The target is a DNA mismatch repair protein from Microbacteriaceae.

Target sequence: MTTLAFTGSQAVTRPGLHLVQLHDELWRVTRPSGDVLGYVEQFRVRAGLRFRAKRFIARQRRFVEMGEFWSMDDAVDCFGF

Starting antibody Fv, numbered sequentially along each chain: VH: QVQLQESGPGLVKPSETLSLTCTVSGFSVTFGVMHWVRQAPGKGLEWLGVIFGTRFTYYNTPFTSRLTISVDTSKNQFSLKLSSVTAADTAVYYCARFRNLALAHWGQGTLVTVSS VL: EIVLTQSPDFQSVTPKEKVTITCRASQSVGGALHWYQQKPDQSPKLLIKHANQLESGIPSRFSGSGSGTDFTLTINSLEAEDAATYYCQQNYEYPLTFGQGTKLEIK

The predicted pose of the binder on its target:
Amino acid sequence: MTTLAFTGSQAVTRPGLHLVQLHDELWRVTRPSGDVLGYVEQFRVRAGLRFRAKRFIARQRRFVEMGEFWSMDDAVDCFGF
Amino acid sequence: QVQLQESGPGLVKPSETLSLTCTVSGFSVTFGVMHWVRQAPGKGLEWLGVIFGTRFTYYNTPFTSRLTISVDTSKNQFSLKLSSVTAADTAVYYCARFRNLALAHWGQGTLVTVSS
Amino acid sequence: EIVLTQSPDFQSVTPKEKVTITCRASQSVGGALHWYQQKPDQSPKLLIKHANQLESGIPSRFSGSGSGTDFTLTINSLEAEDAATYYCQQNYEYPLTFGQGTKLEIK
């Protein structure tokens, strides 16, 4: 029982960003206002857990894969300016 | 532990291309978010642009036609090229690492003078 | 783009006094406002992130407050080493912008 409410107990909560867990392996990244910035996916590899950041780029009207990371913190930094 | 160091020519002639390198230690450029910021003598800070990882870039509007930010993963370096420079481009240029949604680490800066 | 206006532009202050610097944004930036210190001939240094979070290694005499459009940097007991120019910066949306700076000098 690691989470009683969806607060991102496995993710970094930042004042400018909210992480809404949609699935065991998927988070939606939003502004506090609810504006969607993109998604973080968790997946397993032999060496452990990795996180993939996909950011919505409004100018291009598409999601761009920003990279894969060993920590949620690094993945979340892809959604800042 | 994280260190950033800008390097490049201190003097550039008008109409030529300003070219700078930011050498990084303490993290891999393939996993970082890196910014370039400049400061004209006696003036405030001006954001130039950002690169995410190795190839996705975003540039401040006045520079979109002249600015290129890139990465050399083999050397763990970021680069900035600014074409068609004028005296207005004289400034101290900083590279900065974005971490926890703020510009947490800054290089020492390098002065570039644009003069005949 | 979001314009950040700092006040005052310049202040001469006595050691051990409380100093307040304000930053006003032309539109809401939520909590995405950060404060930097720049001493003469040095690079900027992050002091406060996300309006009110003290960066690791920064003395506790520094604090930040505010949200939306009105933000404040406070130095509770000024020390001589705090003579510097202070900048606010927003990254709520592109382009990232800085305030014009506030220069503090020690009397």

All structures and binding outcomes here are computed predictions, not laboratory measurements.

## Round 1: VH Y58R

The VH Y58R variant is predicted to associate far less readily than its parent, the starting design. VH Tyr58 only grazes target Arg59, and with arginine there the binder has no reliable pose. Repulsion between the two arginines is a plausible cause. The edit is dropped.

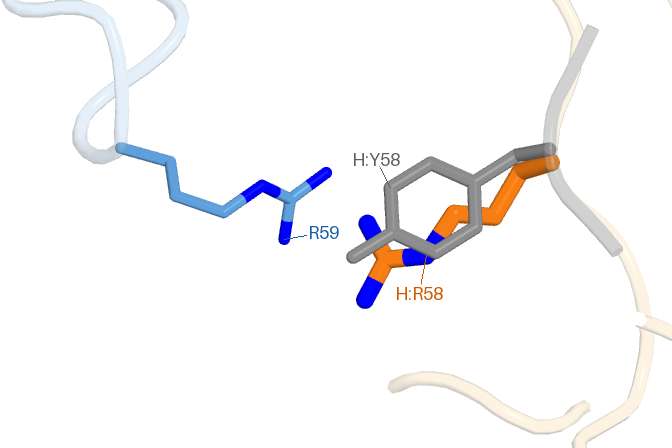
VH Y58R beside target Arg59, with the old side chain in gray, the new one in orange and target residues in blue. Only one of the repeated predictions is pictured each time, with dashes for its possible hydrogen bonds; the discussion ignores those that don't recur across predictions.

## Round 2: VH L101G

With VH L101G, the binder's modelled hold loosens sharply. VH Leu101, in CDR-H3, rests against target Leu17 and makes a backbone hydrogen bond to target Asp77. The variant cannot be placed with confidence, perhaps because glycine both removes the hydrophobic contact and makes the loop more flexible. Leucine stays.

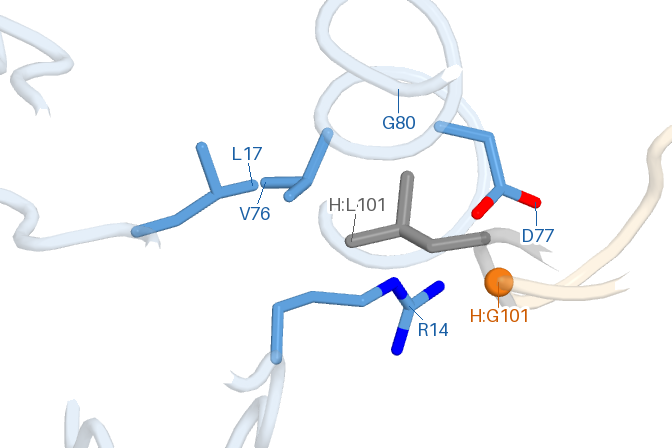
VH L101G among target Arg14, Leu17, Val76, Asp77 and Gly80.

## Round 3: VH L101K

VH L101K leaves a much weaker predicted binder, with no dependable pose. Lysine restores the bulk that glycine lacks, but its charged, unbranched chain is probably a poor partner for target Leu17. The parent is kept.

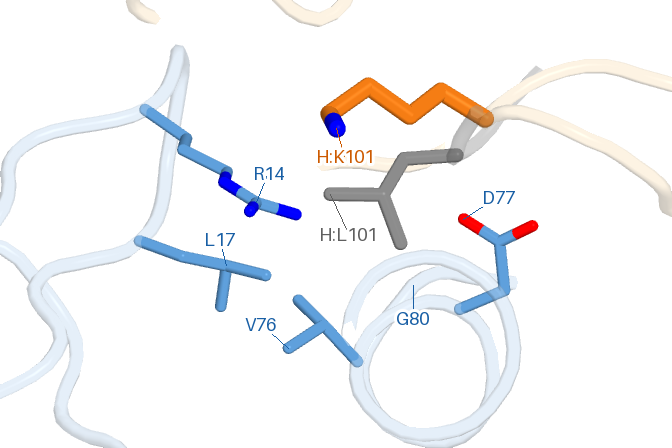
VH L101K among target Arg14, Leu17, Val76, Asp77 and Gly80.

## Round 4: VH R99H/VL Y92D

The model estimates that VH R99H/VL Y92D diminishes binding. In the parent, VH Arg99 forms salt bridges with target Asp74 and Asp77, while VL Tyr92 lies against target Arg31 and makes a backbone hydrogen bond to it. Histidine is shorter than arginine and mostly neutral, and aspartate lacks tyrosine's ring, so either edit could be responsible. The variant's pose is uncertain, and neither is kept.

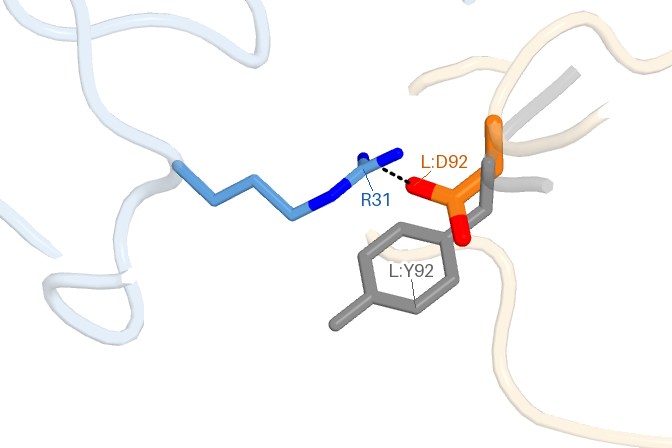
VL Y92D beside target Arg31.

## Round 5: VH Y58N/N100D

The VH Y58N/N100D variant is expected to associate far less readily than the parent, and no clear pose emerges. VH Asn100 makes a backbone hydrogen bond to target Asp77, so aspartate here may bring like charges together. VH Tyr58, which brushes target Arg59, changes too, so the cause is not isolated. Both edits are dropped.

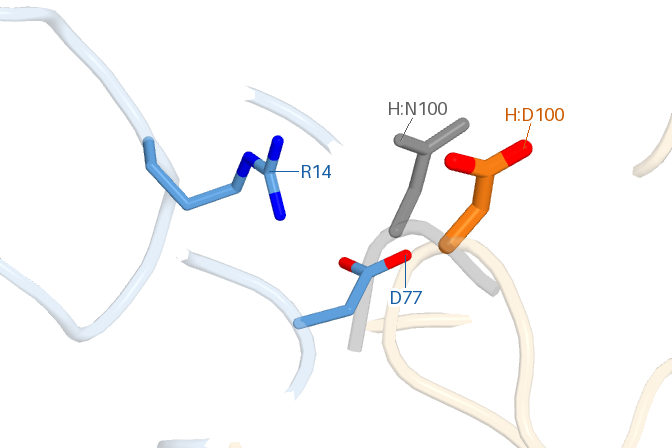
VH N100D with target Arg14 and Asp77.

## Round 6: VL N91F

With VL N91F, the predicted hold loosens greatly. VL Asn91, in CDR-L3, sits against target Phe81. Another aromatic ring could suit that neighbor chemically but may simply not fit, although the pose is too uncertain to confirm this. Asparagine stays.

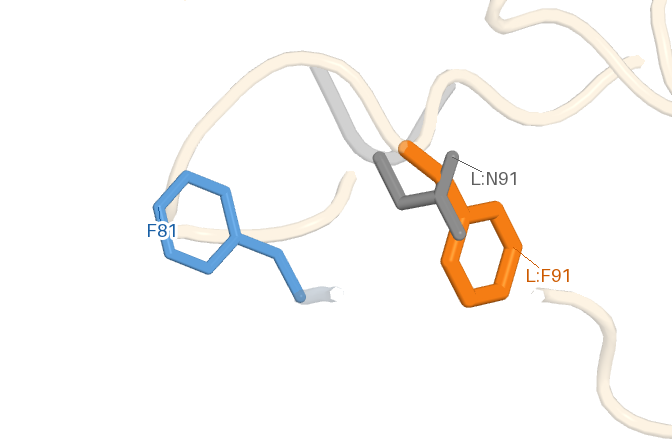
VL N91F near target Phe81, with the variant laid onto the parent's pose.

## Round 7: VH T54S

VH T54S makes a stronger predicted binder, which becomes the parent. VH Thr54, in CDR-H2, has no steady target contact. Serine hydrogen-bonds to the backbone of target Glu65 and Met66, and both packs against Met66 and pairs with it backbone to backbone. Losing threonine's methyl group probably lets the loop settle against this strand. Elsewhere, VH Tyr58 gains packing with target Ile57, and VH Leu101 with target Asp77.

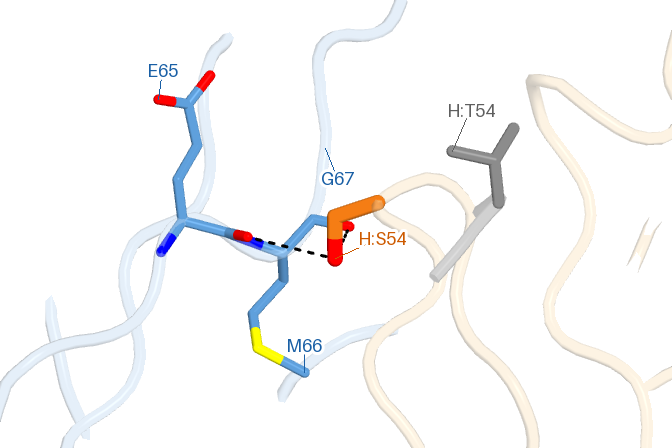
VH T54S with target Glu65, Met66 and Gly67, the earlier binder laid onto the variant's pose.

## Round 8: VH R99D

By the model's estimate, VH R99D greatly diminishes binding. It puts a negative charge where VH Arg99 pairs with Asp74 and Asp77 on the target helix. Attraction probably turns to repulsion, and no convincing pose remains. The edit is dropped.

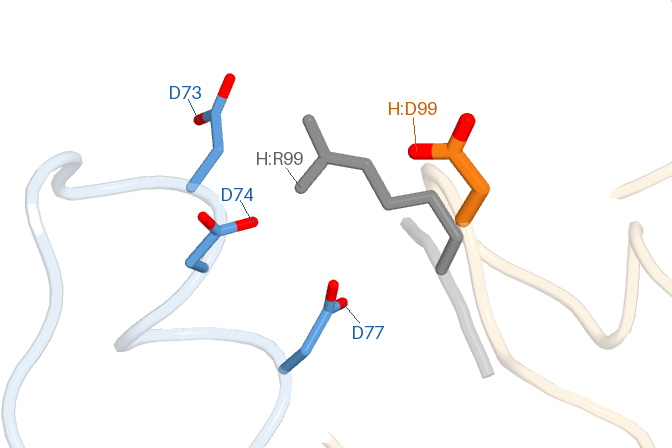
VH R99D near target Asp73, Asp74 and Asp77, with the variant laid onto the parent's pose.

## Round 9: VH L101K

On the Ser54 parent, VH L101K gives a variant predicted to associate less readily. The leucine it replaces now touches both Leu17 and Asp77 of the target. Despite that nearby acid, lysine again yields no reliable pose, which suggests that nonpolar packing matters more here than charge pairing. Leucine stays.

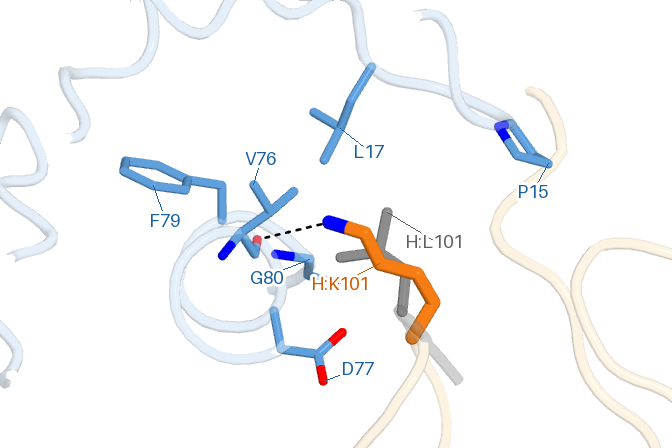
VH L101K among target Pro15, Leu17, Val76, Asp77, Phe79 and Gly80.

## Round 10: VH Y58T

With VH Y58T, the modelled hold tightens greatly, and the edit is carried forward. VH Tyr58 lies against target Ile57 and Phe81, whereas threonine makes no lasting contact. VH Leu101 gains target Pro15 as VL Gln53 loses it, VH Phe56 leaves target Val64, and VL Tyr92 loses a hydrogen bond to target Arg31. These contacts do not explain the gain, though removing a bulky ring may let the binder seat more comfortably.

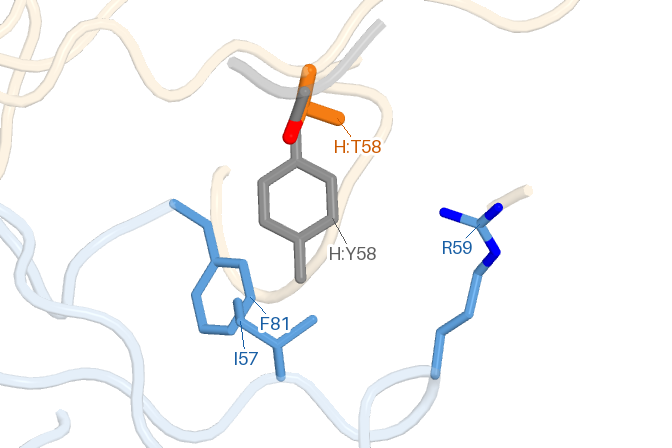
VH Y58T with target Ile57, Arg59 and Phe81.

## Round 11: VL E93D

VL E93D leaves a weaker predicted binder and is dropped. Either acid only skims target Arg31 and Phe81, so the effect is probably indirect. Target Phe81 trades its contacts with VH Phe98 and VL Asn91 for VH Trp47 and Val50, and VH Leu101 loses target Pro15.

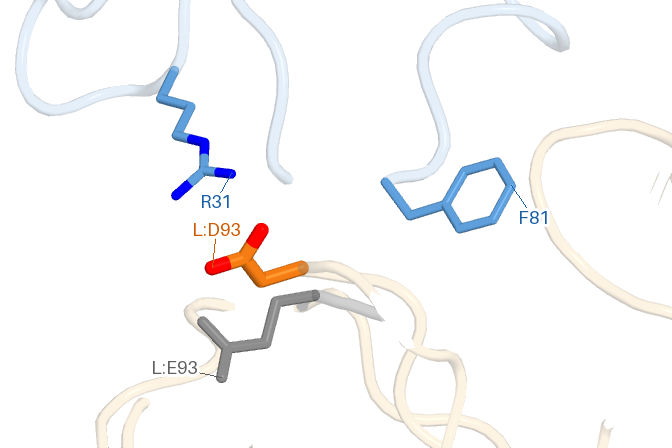
VL E93D with target Arg31 and Phe81.

## Round 12: VH S54T/F98L

VH S54T/F98L is computed to diminish binding severely. Threonine gives up serine's hydrogen bonds and packing with target Met66. VH Leu98 still meets target Asp77 but misses Gly80 and Phe81, which phenylalanine reaches. A new salt bridge from VH Arg55 to target Glu65 evidently does not compensate. Round 7 suggests that the return to threonine contributes, but leucine's share is unknown. Neither edit is kept.

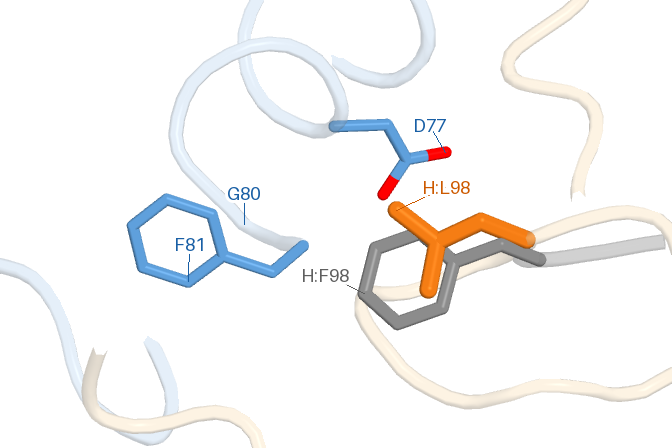
VH F98L with target Asp77, Gly80 and Phe81.

## Round 13: VH F31Y

The VH F31Y variant is predicted to associate about as readily as the parent. Either ring at this CDR-H1 position lies against target Glu68, Phe69 and Trp70, and tyrosine adds hydrogen bonds to target Arg50 and Trp70. Those bonds may only repay the cost of taking the hydroxyl out of water. Phenylalanine stays.

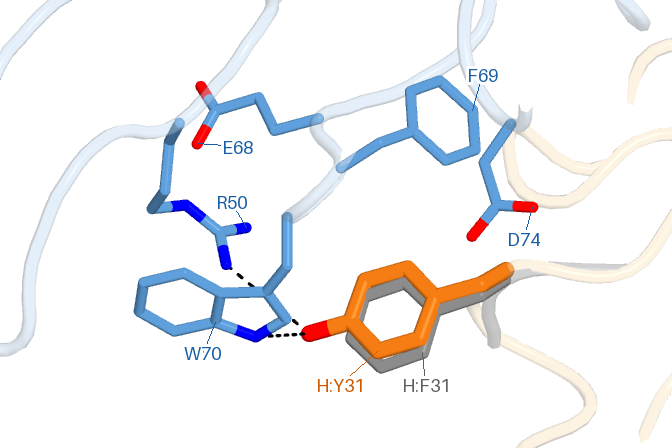
VH F31Y among target Arg50, Glu68, Phe69, Trp70 and Asp74.

## Round 14: VL Y94M/L96E

With VL Y94M/L96E, the computed hold loosens. Both original CDR-L3 residues press against target Phe81. Methionine keeps that contact, while glutamate hardly reaches the ring. VH Val50 and Phe52 now meet the ring, and VH Leu101 loses target Leu17. A charge beside a hydrophobic group is the likelier problem, but the edits are not tested separately. Both are dropped.

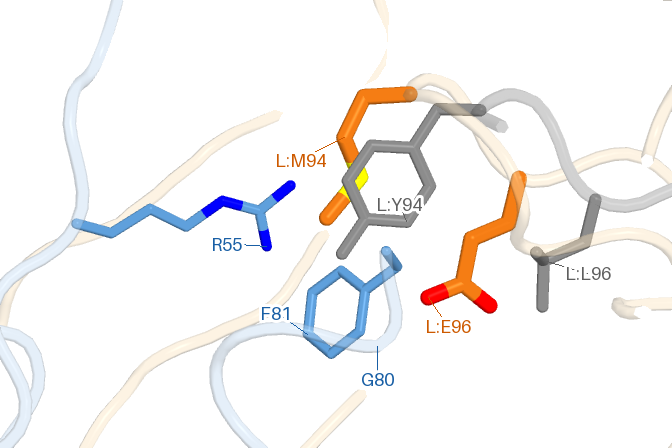
VL Y94M/L96E with target Arg55, Gly80 and Phe81.

## Round 15: VH S54H

VH S54H gives a weaker binder in the prediction. Histidine loses serine's hydrogen bonds and packing with target Met66 and finds no steady partner, although VH Arg55 gains a salt bridge to target Glu65. The ring is probably too large to sit so near the strand. Serine stays.

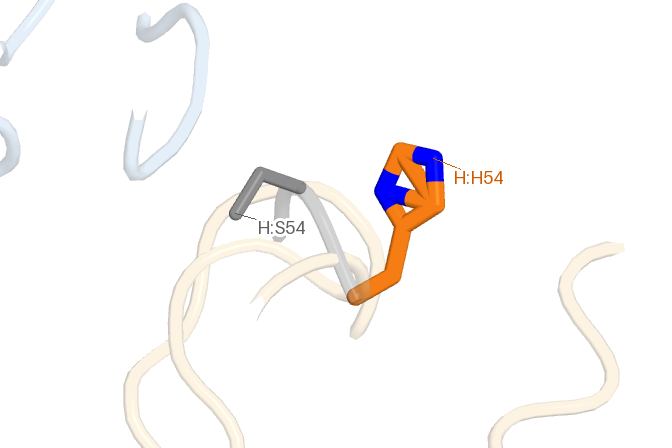
VH S54H, with the parent laid onto the variant's pose and no target residue near enough to draw.

## Round 16: VH F98K

The model estimates a large loss of binding for VH F98K. VH Phe98 covers target Asp77, Gly80 and Phe81. Lysine hydrogen-bonds to the backbone of Asp77 and Gly80 but packs only against Asp77, and VH Leu101 loses target Pro15. Polar bonds appear to be a poor exchange for a broad aromatic face, and the edit is dropped.

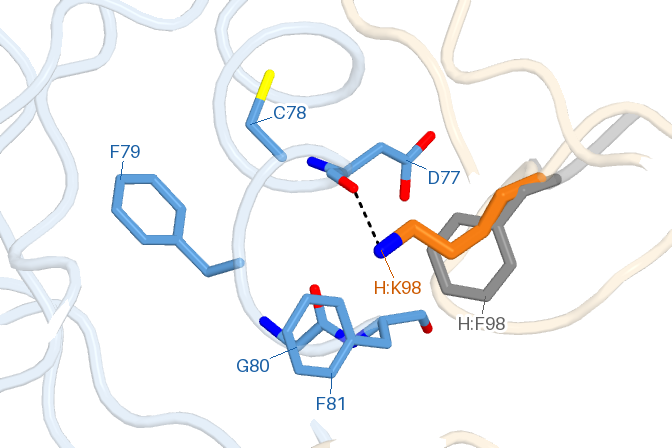
VH F98K beside target Asp77 through Phe81.

## Round 17: VH R99K/VL L96F

The VH R99K/VL L96F variant is predicted to associate more readily than the parent and replaces it. Lysine preserves the salt bridge to target Asp74, and phenylalanine keeps the contact with target Phe81, now ring against ring. VH Phe56 gains target Val64, and VH Leu101 gains target Val76. VL Asn91 forms a hydrogen bond to the backbone of target Gly80, while it and VH Phe98 leave target Phe81. The pair may refine the fit while conserving charge and hydrophobicity, but neither edit can be credited alone.

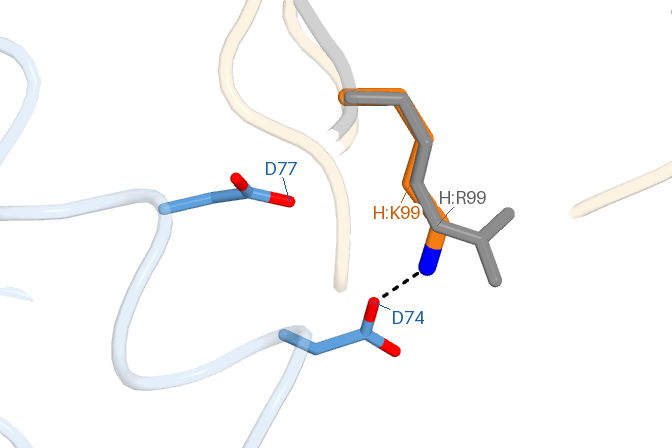
VH R99K with target Asp74 and Asp77.

## Round 18: VH S54Q

With VH S54Q, the predicted hold loosens sharply. Glutamine lies along target Glu65, Met66 and Gly67 but makes none of serine's hydrogen bonds to the backbone. Merely touching the strand seems insufficient, so serine stays.

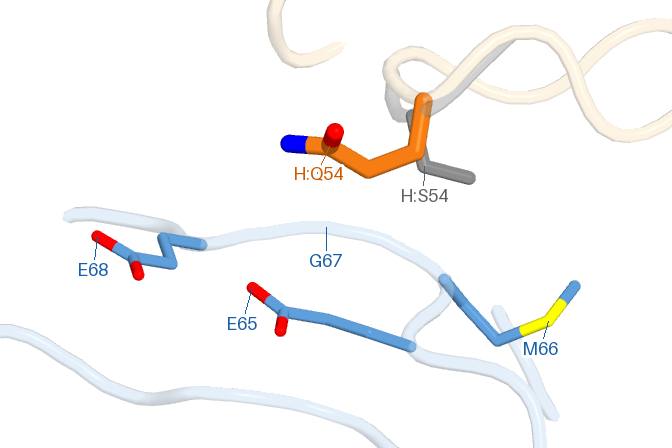
VH S54Q with target Glu65, Met66, Gly67 and Glu68.

## The resulting design

The best design overall carries VH T54S/Y58T/R99K and VL L96F, and is predicted to bind far better than the start.

Final sequence: VH: QVQLQESGPGLVKPSETLSLTCTVSGFSVTFGVMHWVRQAPGKGLEWLGVIFGSRFTTYNTPFTSRLTISVDTSKNQFSLKLSSVTAADTAVYYCARFKNLALAHWGQGTLVTVSS VL: EIVLTQSPDFQSVTPKEKVTITCRASQSVGGALHWYQQKPDQSPKLLIKHANQLESGIPSRFSGSGSGTDFTLTINSLEAEDAATYYCQQNYEYPFTFGQGTKLEIK

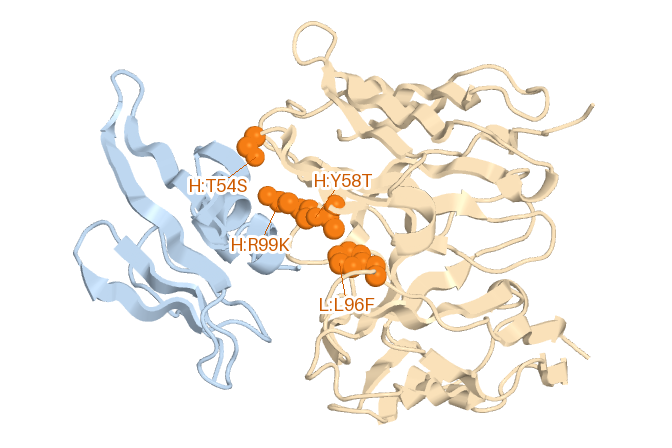
The final complex, with the target in pale blue, the binder in pale orange and side chains that differ from the start as orange spheres.

## What the target wants

Along the target strand at Glu65 and Met66, the predictions favor serine at VH 54, apparently because it is small enough to approach and hydrogen-bond to the backbone. Threonine, histidine and glutamine all fare worse. VH Phe52 and Phe56, neither of them varied, pack around target Met66. Nearby, VH 58 does best as threonine despite making no steady contact, and VH 31 accepts phenylalanine or tyrosine against target Glu68 to Trp70.

At the target's acidic helix, the predictions favor a CDR-H3 with an aromatic ring at VH 98, a positive charge at VH 99 facing target Asp74, and leucine at VH 101 against target Leu17 and Val76. VH Asn100 and Leu101 add backbone hydrogen bonds to target Asp77. Around target Phe81, the favored arrangement has aromatic side chains at VL 94 and 96, a compact asparagine at VL 91 and glutamate at VL 93. Support for VH Lys99 and VL Phe96 comes only from their use together.

The predictions argue against an acid at VH 99, arginine at VH 58, lysine at VH 98 or 101, glycine at VH 101 and phenylalanine at VL 91. Acids at VH 100, VL 92 and VL 96 are also suspect, though each appears only alongside another edit. Extra hydrogen bonds alone do not ensure better predicted binding, particularly when they cost hydrophobic packing.